Q: The target is VapC9, an archaeal PIN-like domain-containing protein: MKTILIDTNFLIECAKHRIDIHSELTRILDTTFEVAVLDRTLEELDTVAARGKKEGALAKLARTILLTKHVSIAMTSGGHTDKLLIDRADENHIVATMDRELKQKLKKKGQPVIIIRGERKLEYIGA

The starting nanobody, numbered sequentially along its chain, is: QVQLVESGGGLVQPGRSLRLSCAASGYTIEYNVMAWYRQAPGKQRELVASINSGGRTDYADSVKGRFTISRDNGKNTVYLQMNSLKPEDTAVYYCNVVADNYWGQGTQVTVSS

The predicted pose of the binder on its target:
């Protein structure tokens, strides 16, 4: 079973563009999978939600989707979110992100990444 | 310290049943997918069953209709009910927290006449 680790901006972007993450992952993956967020990612999402306006509303929607879809929460001991994601990335833990620096670091580690393509679809980018 | 402790394995005849338990300590399973894997000698470890935090289950084709995964969040425990056991089910069975990649030590299930 694969774990798809999703970062904060990826969640907000999917909510913004009304991308059904589970449906898209089912389309692009050839294996059983689950979706998870780090506990730190959940904290970041809650911080963005508190800002109000459009961005805060999108973060609240993303938070509701996580609850409704029963997305797993991967526990951490703290630290910088990007480093935590890179450290957990392996054969069975795939990061979904739009962050340019994080994508580059994952590529250097020989890890695949999942991205948003054309504001409509998810895409699996091999190592 | 996180521990997953599997129990309920043993030697049984074909057609019999076993119930595996996995008790977690130092970790609250409520919000995560829990899974059972198995590994037969000389084979790769394979997914048997999974259950998400909302109770949605998934099964390997070889066990559908015979095995049932369940969870009791109040006891912090996940179960695998294994009915109509076959010799092909002989393996070490492992409990797994999928997102955090925690594994138990395994419990041996042997189905032999």
């Amino acid at each position: 079973m694969k774990t798809i680790l999703i970062d904060t901006n990826f969640l907000i972007e999917c909510a913004k563009h009304r991308i059904d993450i589970h449906s898209e992952l089912t389309r692009i993956l050839d294996t059983t999978f689950e979706v998870a967020v780090l506990d730190r990612t959940l904290e970041e999402l809650d911080t963005v939600a508190a800002r109000g306006k459009k961005e805060g509303a999108l973060a609240k929607l993303a938070r509701t989707i996580l609850l409704t879809k029963h997305v797993s929460i991967a526990m951490t001991s703290g630290g910088h979110t990007d480093k935590l994601l890179i450290d957990r990335a392996d054969e069975n833990h795939i990061v979904a992100t739009m962050d340019r620096e994080l994508k580059q670091k994952l590529k250097k580690k020989g890890q695949p990444v999942i991205i948003i393509r054309g504001e409509r679809k998810l895409e699996y980018i091999g190592a | 310290q996180v521990q997953l402790v599997e129990s309920g394995g043993g030697l049984v005849q074909p057609g019999r049943s076993l119930r595996l338990s996995c008790a977690a300590s130092g970790y609250t399973i409520e919000y995560n997918v829990m899974a059972w894997y198995r590994q037969a000698p000389g084979k790769q470890r394979e997914l048997v069953a999974s259950i998400n935090s909302g109770g949605r289950t998934d099964y390997a084709d070889s066990v559908k209709g015979r095995f049932t995964i369940s969870r009791d969040n109040g006891k912090n425990t996940v179960y695998l009910q294994m009915n109509s056991l076959k010799p092909e089910d002989t393996a070490v069975y492992y409990c797994n927290v999928v997102a955090d990649n925690y594994w138990g030590q395994g419990t041996q299930v042997t189905v032999s006449s």

A: All structures and effects on binding here are computed from a model's assessment of the interface, not measured.

Q: What does D58G do? The nanobody's Asp58, in CDR2, only grazes the target's Thr32.

A: Predicted affinity is much lower, and no reliable binding pose emerges. So faint a contact doesn't explain the loss; glycine may loosen the nanobody's backbone.

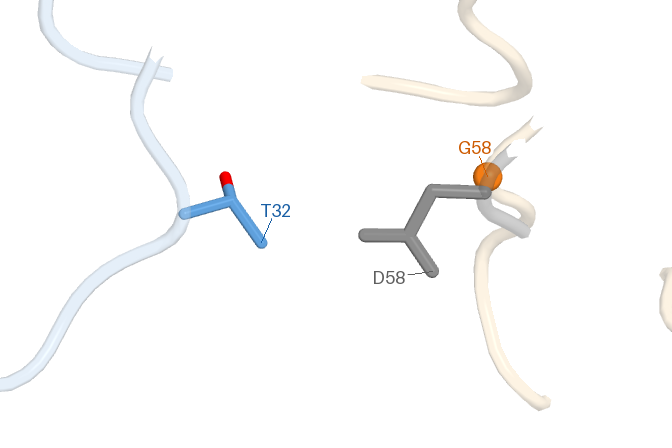
D58G is shown near Thr32, with the old side chain gray, the new one orange and target residues blue. Dashes in these pictures mark polar contacts in a single prediction; the text counts only contacts that most of the models share.

Q: And Y27L? Tyr27, in CDR1, brushes the target's Ile73 and Met75.

A: This mutant is far inferior to the starting design by the score, and its placement is uncertain. Leucine may lack the reach or hydroxyl this spot needs.

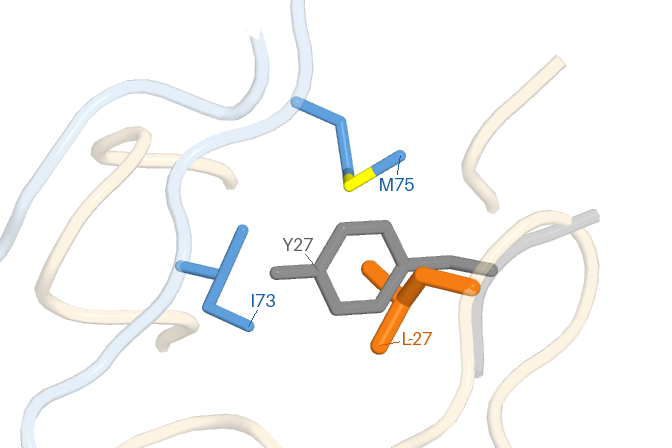
Y27L is overlaid on the earlier pose beside target Ile73 and Met75.

Q: In V33Y/D58Y, CDR1's Val33 lies against the target's Met1 and Glu34, with a backbone hydrogen bond to Ser72. Asp58 grazes target Thr32.

A: The pair is expected to reduce affinity sharply, leaving no dependable pose. Tyrosine could crowd position 33, but either mutation may be responsible.

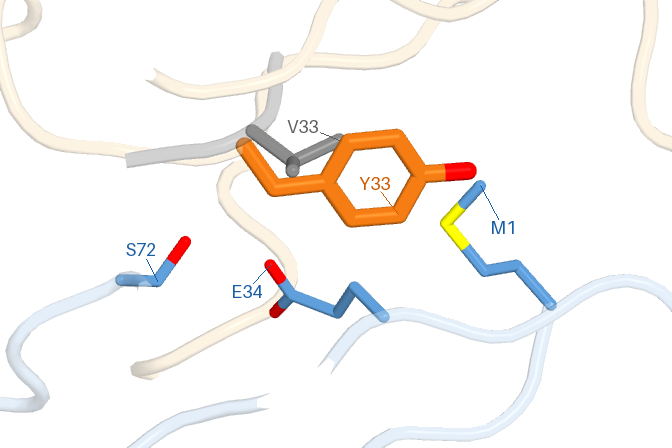
V33Y is overlaid on the earlier pose beside target Met1, Glu34 and Ser72.

Q: What about N32Q/D100W? CDR1's Asn32 hydrogen-bonds to the backbone of target Ile73. CDR3's Asp100 rests on target Ala74, bonds to Met75's backbone and forms a salt bridge with Arg88.

A: Predicted affinity is lower, with no clear pose. Both mutations replace short polar side chains that may be sized to reach the target's backbone.

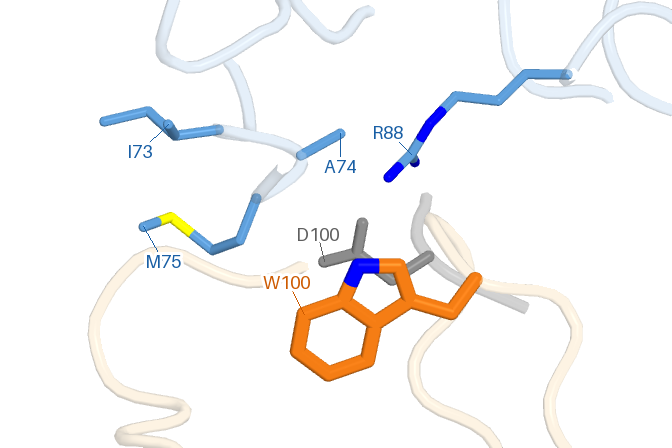
D100W is overlaid on the earlier pose beside target Ile73, Ala74, Met75 and Arg88.

Q: How does V33T fare, at the valine touching target Met1, Glu34 and Ser72?

A: It is far superior by the score and becomes the current lead. Thr33 keeps valine's contacts and adds hydrogen bonds to the target's Glu34 and Ser72. Threonine has nearly the same shape, so it probably supplies a hydroxyl to polar neighbors without disturbing the fit.

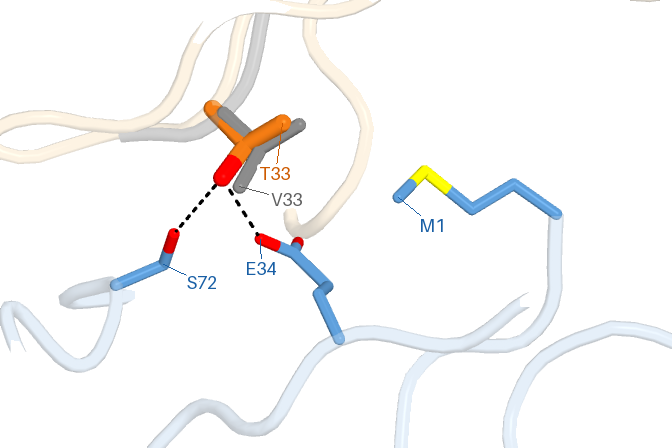
V33T is shown with target Met1, Glu34 and Ser72.

Q: T33V/N101K changes that hydrogen-bonding threonine, plus CDR3's Asn101, which leans on target His93.

A: Against the current lead, predicted affinity is much lower, and the pose is unresolved. Losing the hydroxyl could account for the drop, so lysine's share is unclear.

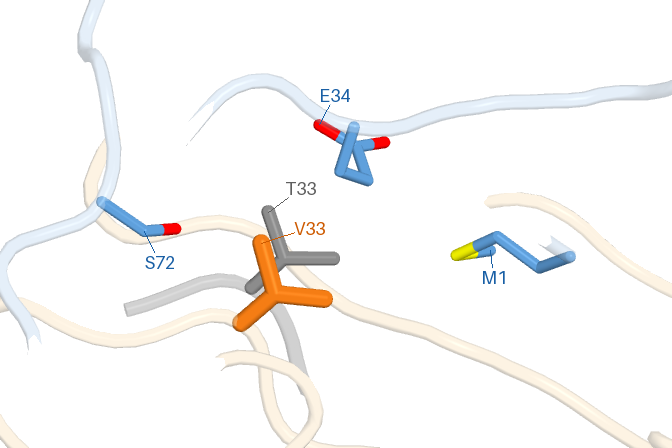
T33V is shown with target Met1, Glu34 and Ser72.

Q: What happens with G54P? Gly54, in CDR2, skims target His70.

A: It is expected to reduce affinity greatly, and no convincing pose appears. Proline may restrict a turn that relies on glycine's flexibility.

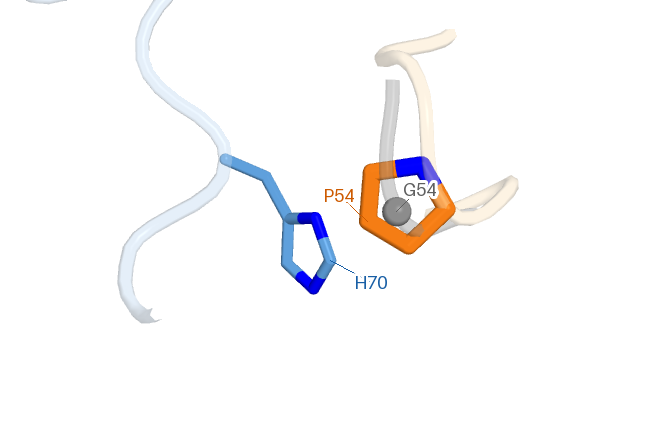
G54P is shown with target His70.

Q: G54S/V98F alters the same glycine and CDR3's Val98, which sits against target Met1 and Glu34.

A: The mutant is far inferior by the score and lacks a trustworthy pose. The ring may be too bulky, or serine may strain the turn.

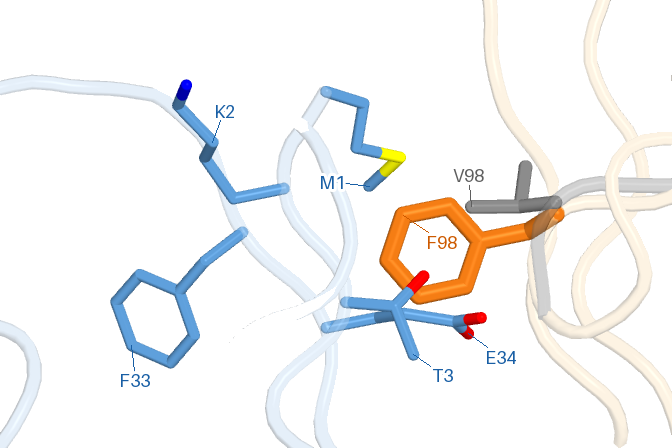
V98F is overlaid on the earlier pose beside target Met1, Lys2, Thr3, Phe33 and Glu34.

Q: And S53A/G54P? In CDR2, Ser53 hydrogen-bonds to the backbone of target His70, which Gly54 skims.

A: Predicted affinity is far lower, with no settled pose. Alanine lacks serine's hydroxyl, but G54P alone already gives a large drop, so S53A can't be judged.

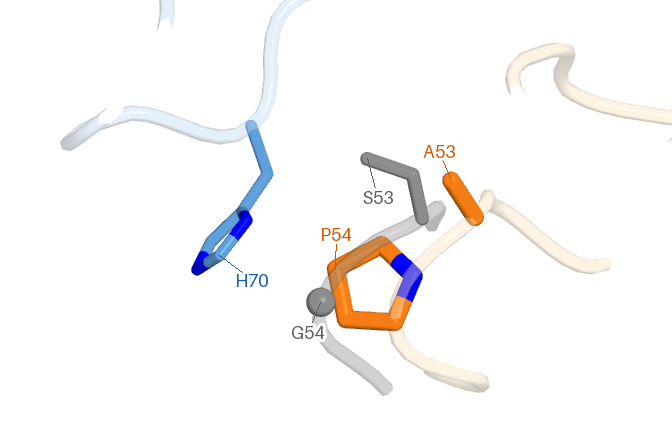
S53A/G54P is shown with target His70.

Q: Y27D puts a charge where tyrosine brushes target Ile73 and Met75. What follows?

A: A large reduction in affinity is expected, and the model cannot place the nanobody reliably. Like leucine, aspartate is shorter and lacks the phenol ring, which may matter more than the light contact suggests.

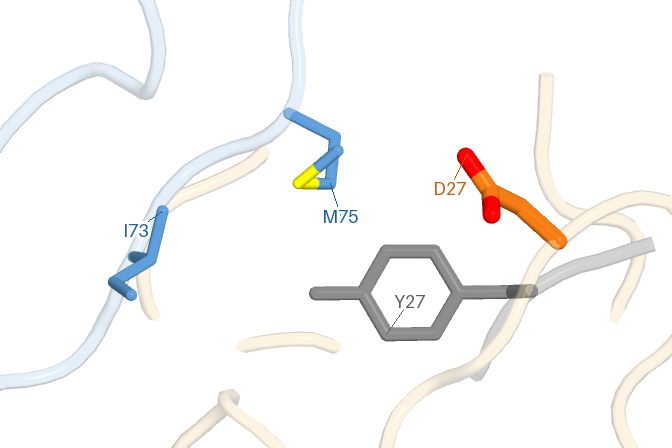
Y27D is shown with target Ile73 and Met75.

Q: G54Y/D100E changes the glycine near target His70 and the aspartate contacting target Ala74, Met75 and Arg88.

A: By the score it is far inferior, with an uncertain pose. Glutamate keeps the charge but may overshoot its partners; losing Gly54 could also suffice.

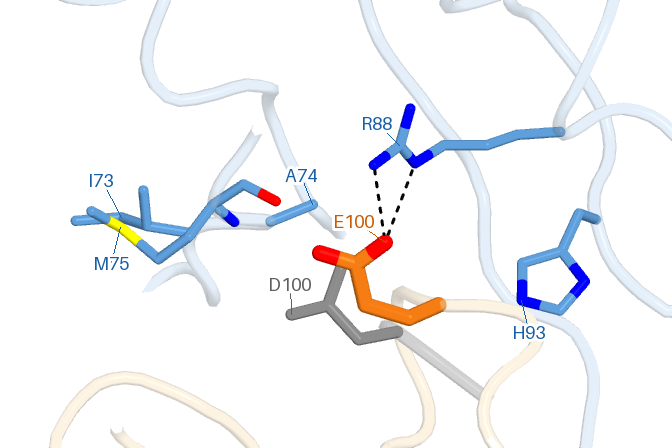
D100E is shown with target Ile73, Ala74, Met75, Arg88 and His93.

Q: What about T33R/S50R? Thr33 bonds to target Glu34 and Ser72, and both it and CDR2's Ser50 touch target Met1.

A: Predicted affinity is much lower, and no credible pose results. Despite the nearby acidic Glu34, two arginines may be too large for this space.

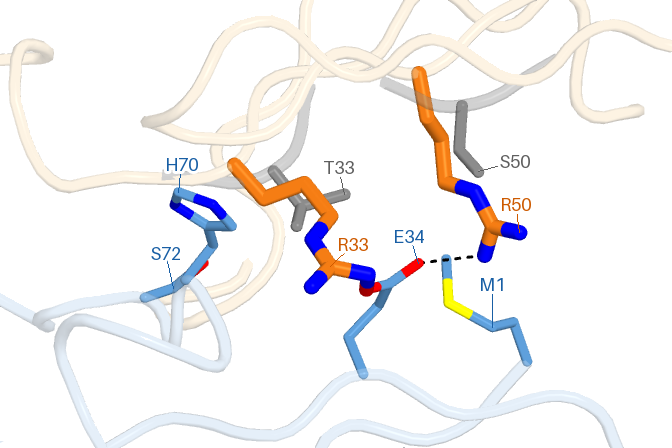
T33R/S50R is shown with target Met1, Glu34, His70 and Ser72.

Q: In Y27F/N101Y, Tyr27 borders target Ile73 and Met75, while Asn101 leans on target His93.

A: This is expected to reduce affinity strongly, leaving the pose undetermined. Every Tyr27 replacement removes its hydroxyl, a possible common cause, though Tyr101 could also interfere.

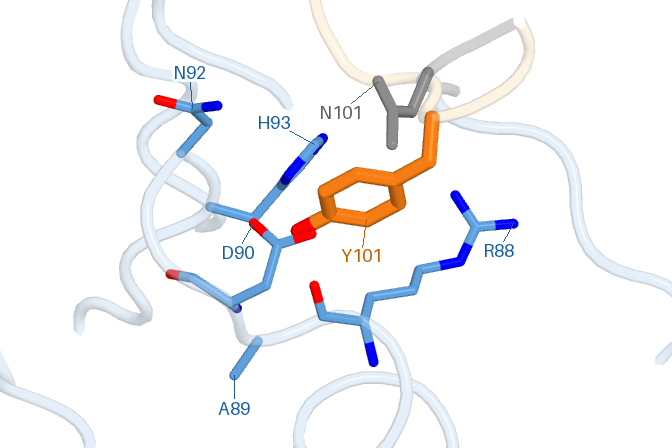
N101Y is overlaid on the earlier pose beside target Arg88, Ala89, Asp90, Asn92 and His93.

Q: And Y31F/V98P? CDR1's Tyr31 packs against target Ile73, and their backbones share a hydrogen bond. Val98 touches target Met1 and Glu34.

A: Predicted affinity is higher, making this the current lead. Pro98 touches target Met1 and makes a backbone hydrogen bond to His93, while Phe31 only grazes target Val71, Ser72 and Ile73. The nanobody's Asn32 gains contact with Ser72, but its Ser53 and Ala99 lose their bonds to His70 and His93, respectively. The contacts don't readily explain the gain; proline may stiffen CDR3 usefully, but neither mutation is isolated.

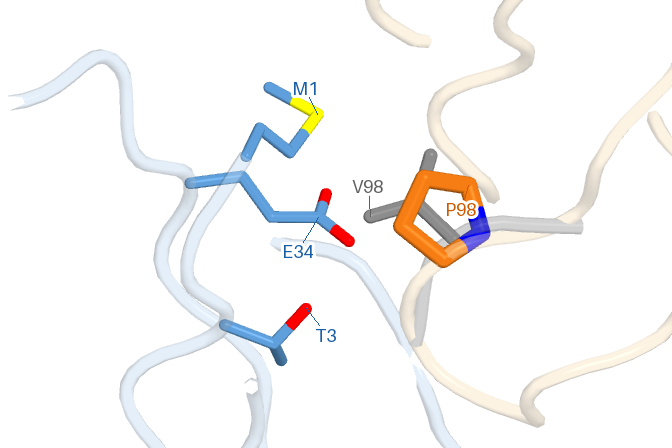
V98P is shown with target Met1, Thr3 and Glu34.

Q: How does T33S/N52G compare? Thr33 packs on target Glu34 and bonds to it and Ser72. CDR2's Asn52 grazes target Lys69 and His70.

A: It is far inferior to the current lead by the score. Ser33 keeps the Glu34 bond and the backbone bond to Ser72, but loses the packing and the other Ser72 bond. Gly52 makes no lasting contact, although Ser53 regains its bond to target His70. Threonine's methyl may orient the hydroxyl, or the new glycine may loosen CDR2.

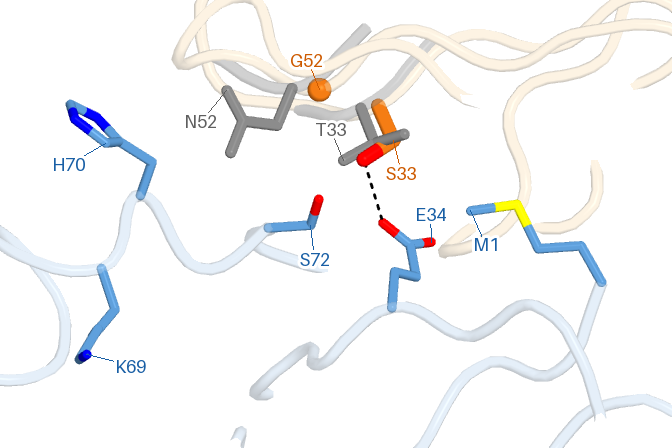
T33S/N52G is shown with target Met1, Glu34, Lys69, His70 and Ser72.

Q: What does G54P do in the current lead, where Gly54 still skims target His70?

A: Predicted affinity is lower. Pro54 does rest against His70, but the added contact probably fails to offset the constraint on the turn.

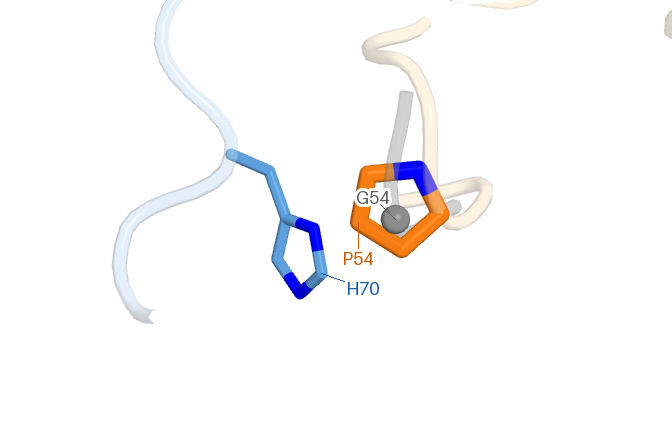
G54P is shown beside target His70.

Q: What about F31Y/D100N? Phe31 grazes target Val71, Ser72 and Ile73. Asp100 touches target Ala74, bonds to Met75's backbone and pairs with Arg88.

A: It is expected to enhance affinity and becomes the current lead. Tyr31 recovers its packing and backbone bond with Ile73. Asn100 keeps the Ala74 and Met75 contacts without the salt bridge, suggesting that size and hydrogen bonding matter more than charge. The nanobody's Leu47 now touches target Met1 and its Ser53 bonds to His70, while its Asn32 and Ser50 lose contact with Ser72 and Met1, respectively. Neither mutation can take sole credit.

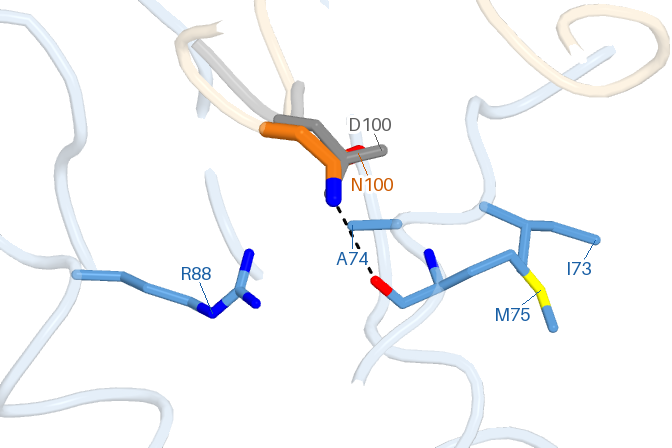
D100N is shown with target Ile73, Ala74, Met75 and Arg88.

Q: Which design is best overall?

A: That last mutant, V33T/V98P/D100N relative to the start, has far higher predicted affinity than the starting nanobody and a confidently modelled interface: QVQLVESGGGLVQPGRSLRLSCAASGYTIEYNTMAWYRQAPGKQRELVASINSGGRTDYADSVKGRFTISRDNGKNTVYLQMNSLKPEDTAVYYCNVPANNYWGQGTQVTVSS

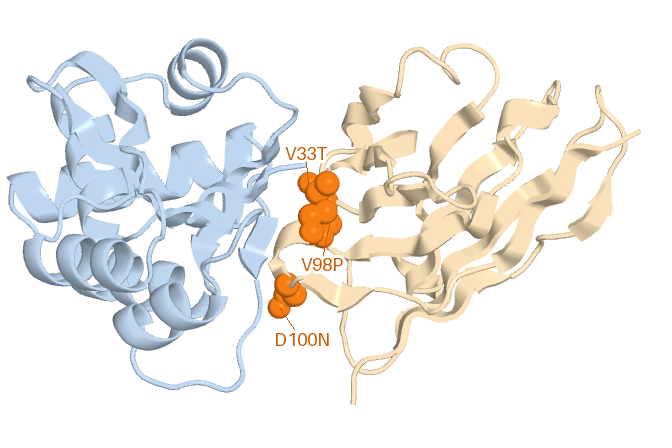
The final complex shows the target in pale blue and the nanobody in pale orange, with changed side chains as orange spheres.

Q: What does this target want from a binder?

A: The predictions favor hydrogen bonds along its backbone from His70 to Met75, supplied by the nanobody's Ser53, Tyr31, Asn32, Asn100 and Tyr27. In the final model, Tyr27 bonds to both Ile73 and Met75, consistent with a need for its hydroxyl. The clearest preference is for threonine at 33, small, branched and polar, bridging target Glu34 and Ser72.

Around target Met1, the framework's Tyr37 bonds to the backbone while Leu47 and CDR3's Pro98 pack. The nanobody's Ala99 bonds to target Glu34, and Pro98 and Asn101 hold target His93. Position 100 appears to suit a short polar residue, charged or not.

The predictions favor keeping Tyr27 and Gly54 and avoiding glycine at 58. They also discourage bulky side chains at 33, 50, 98, 100 and 101, though that evidence comes only from paired mutations.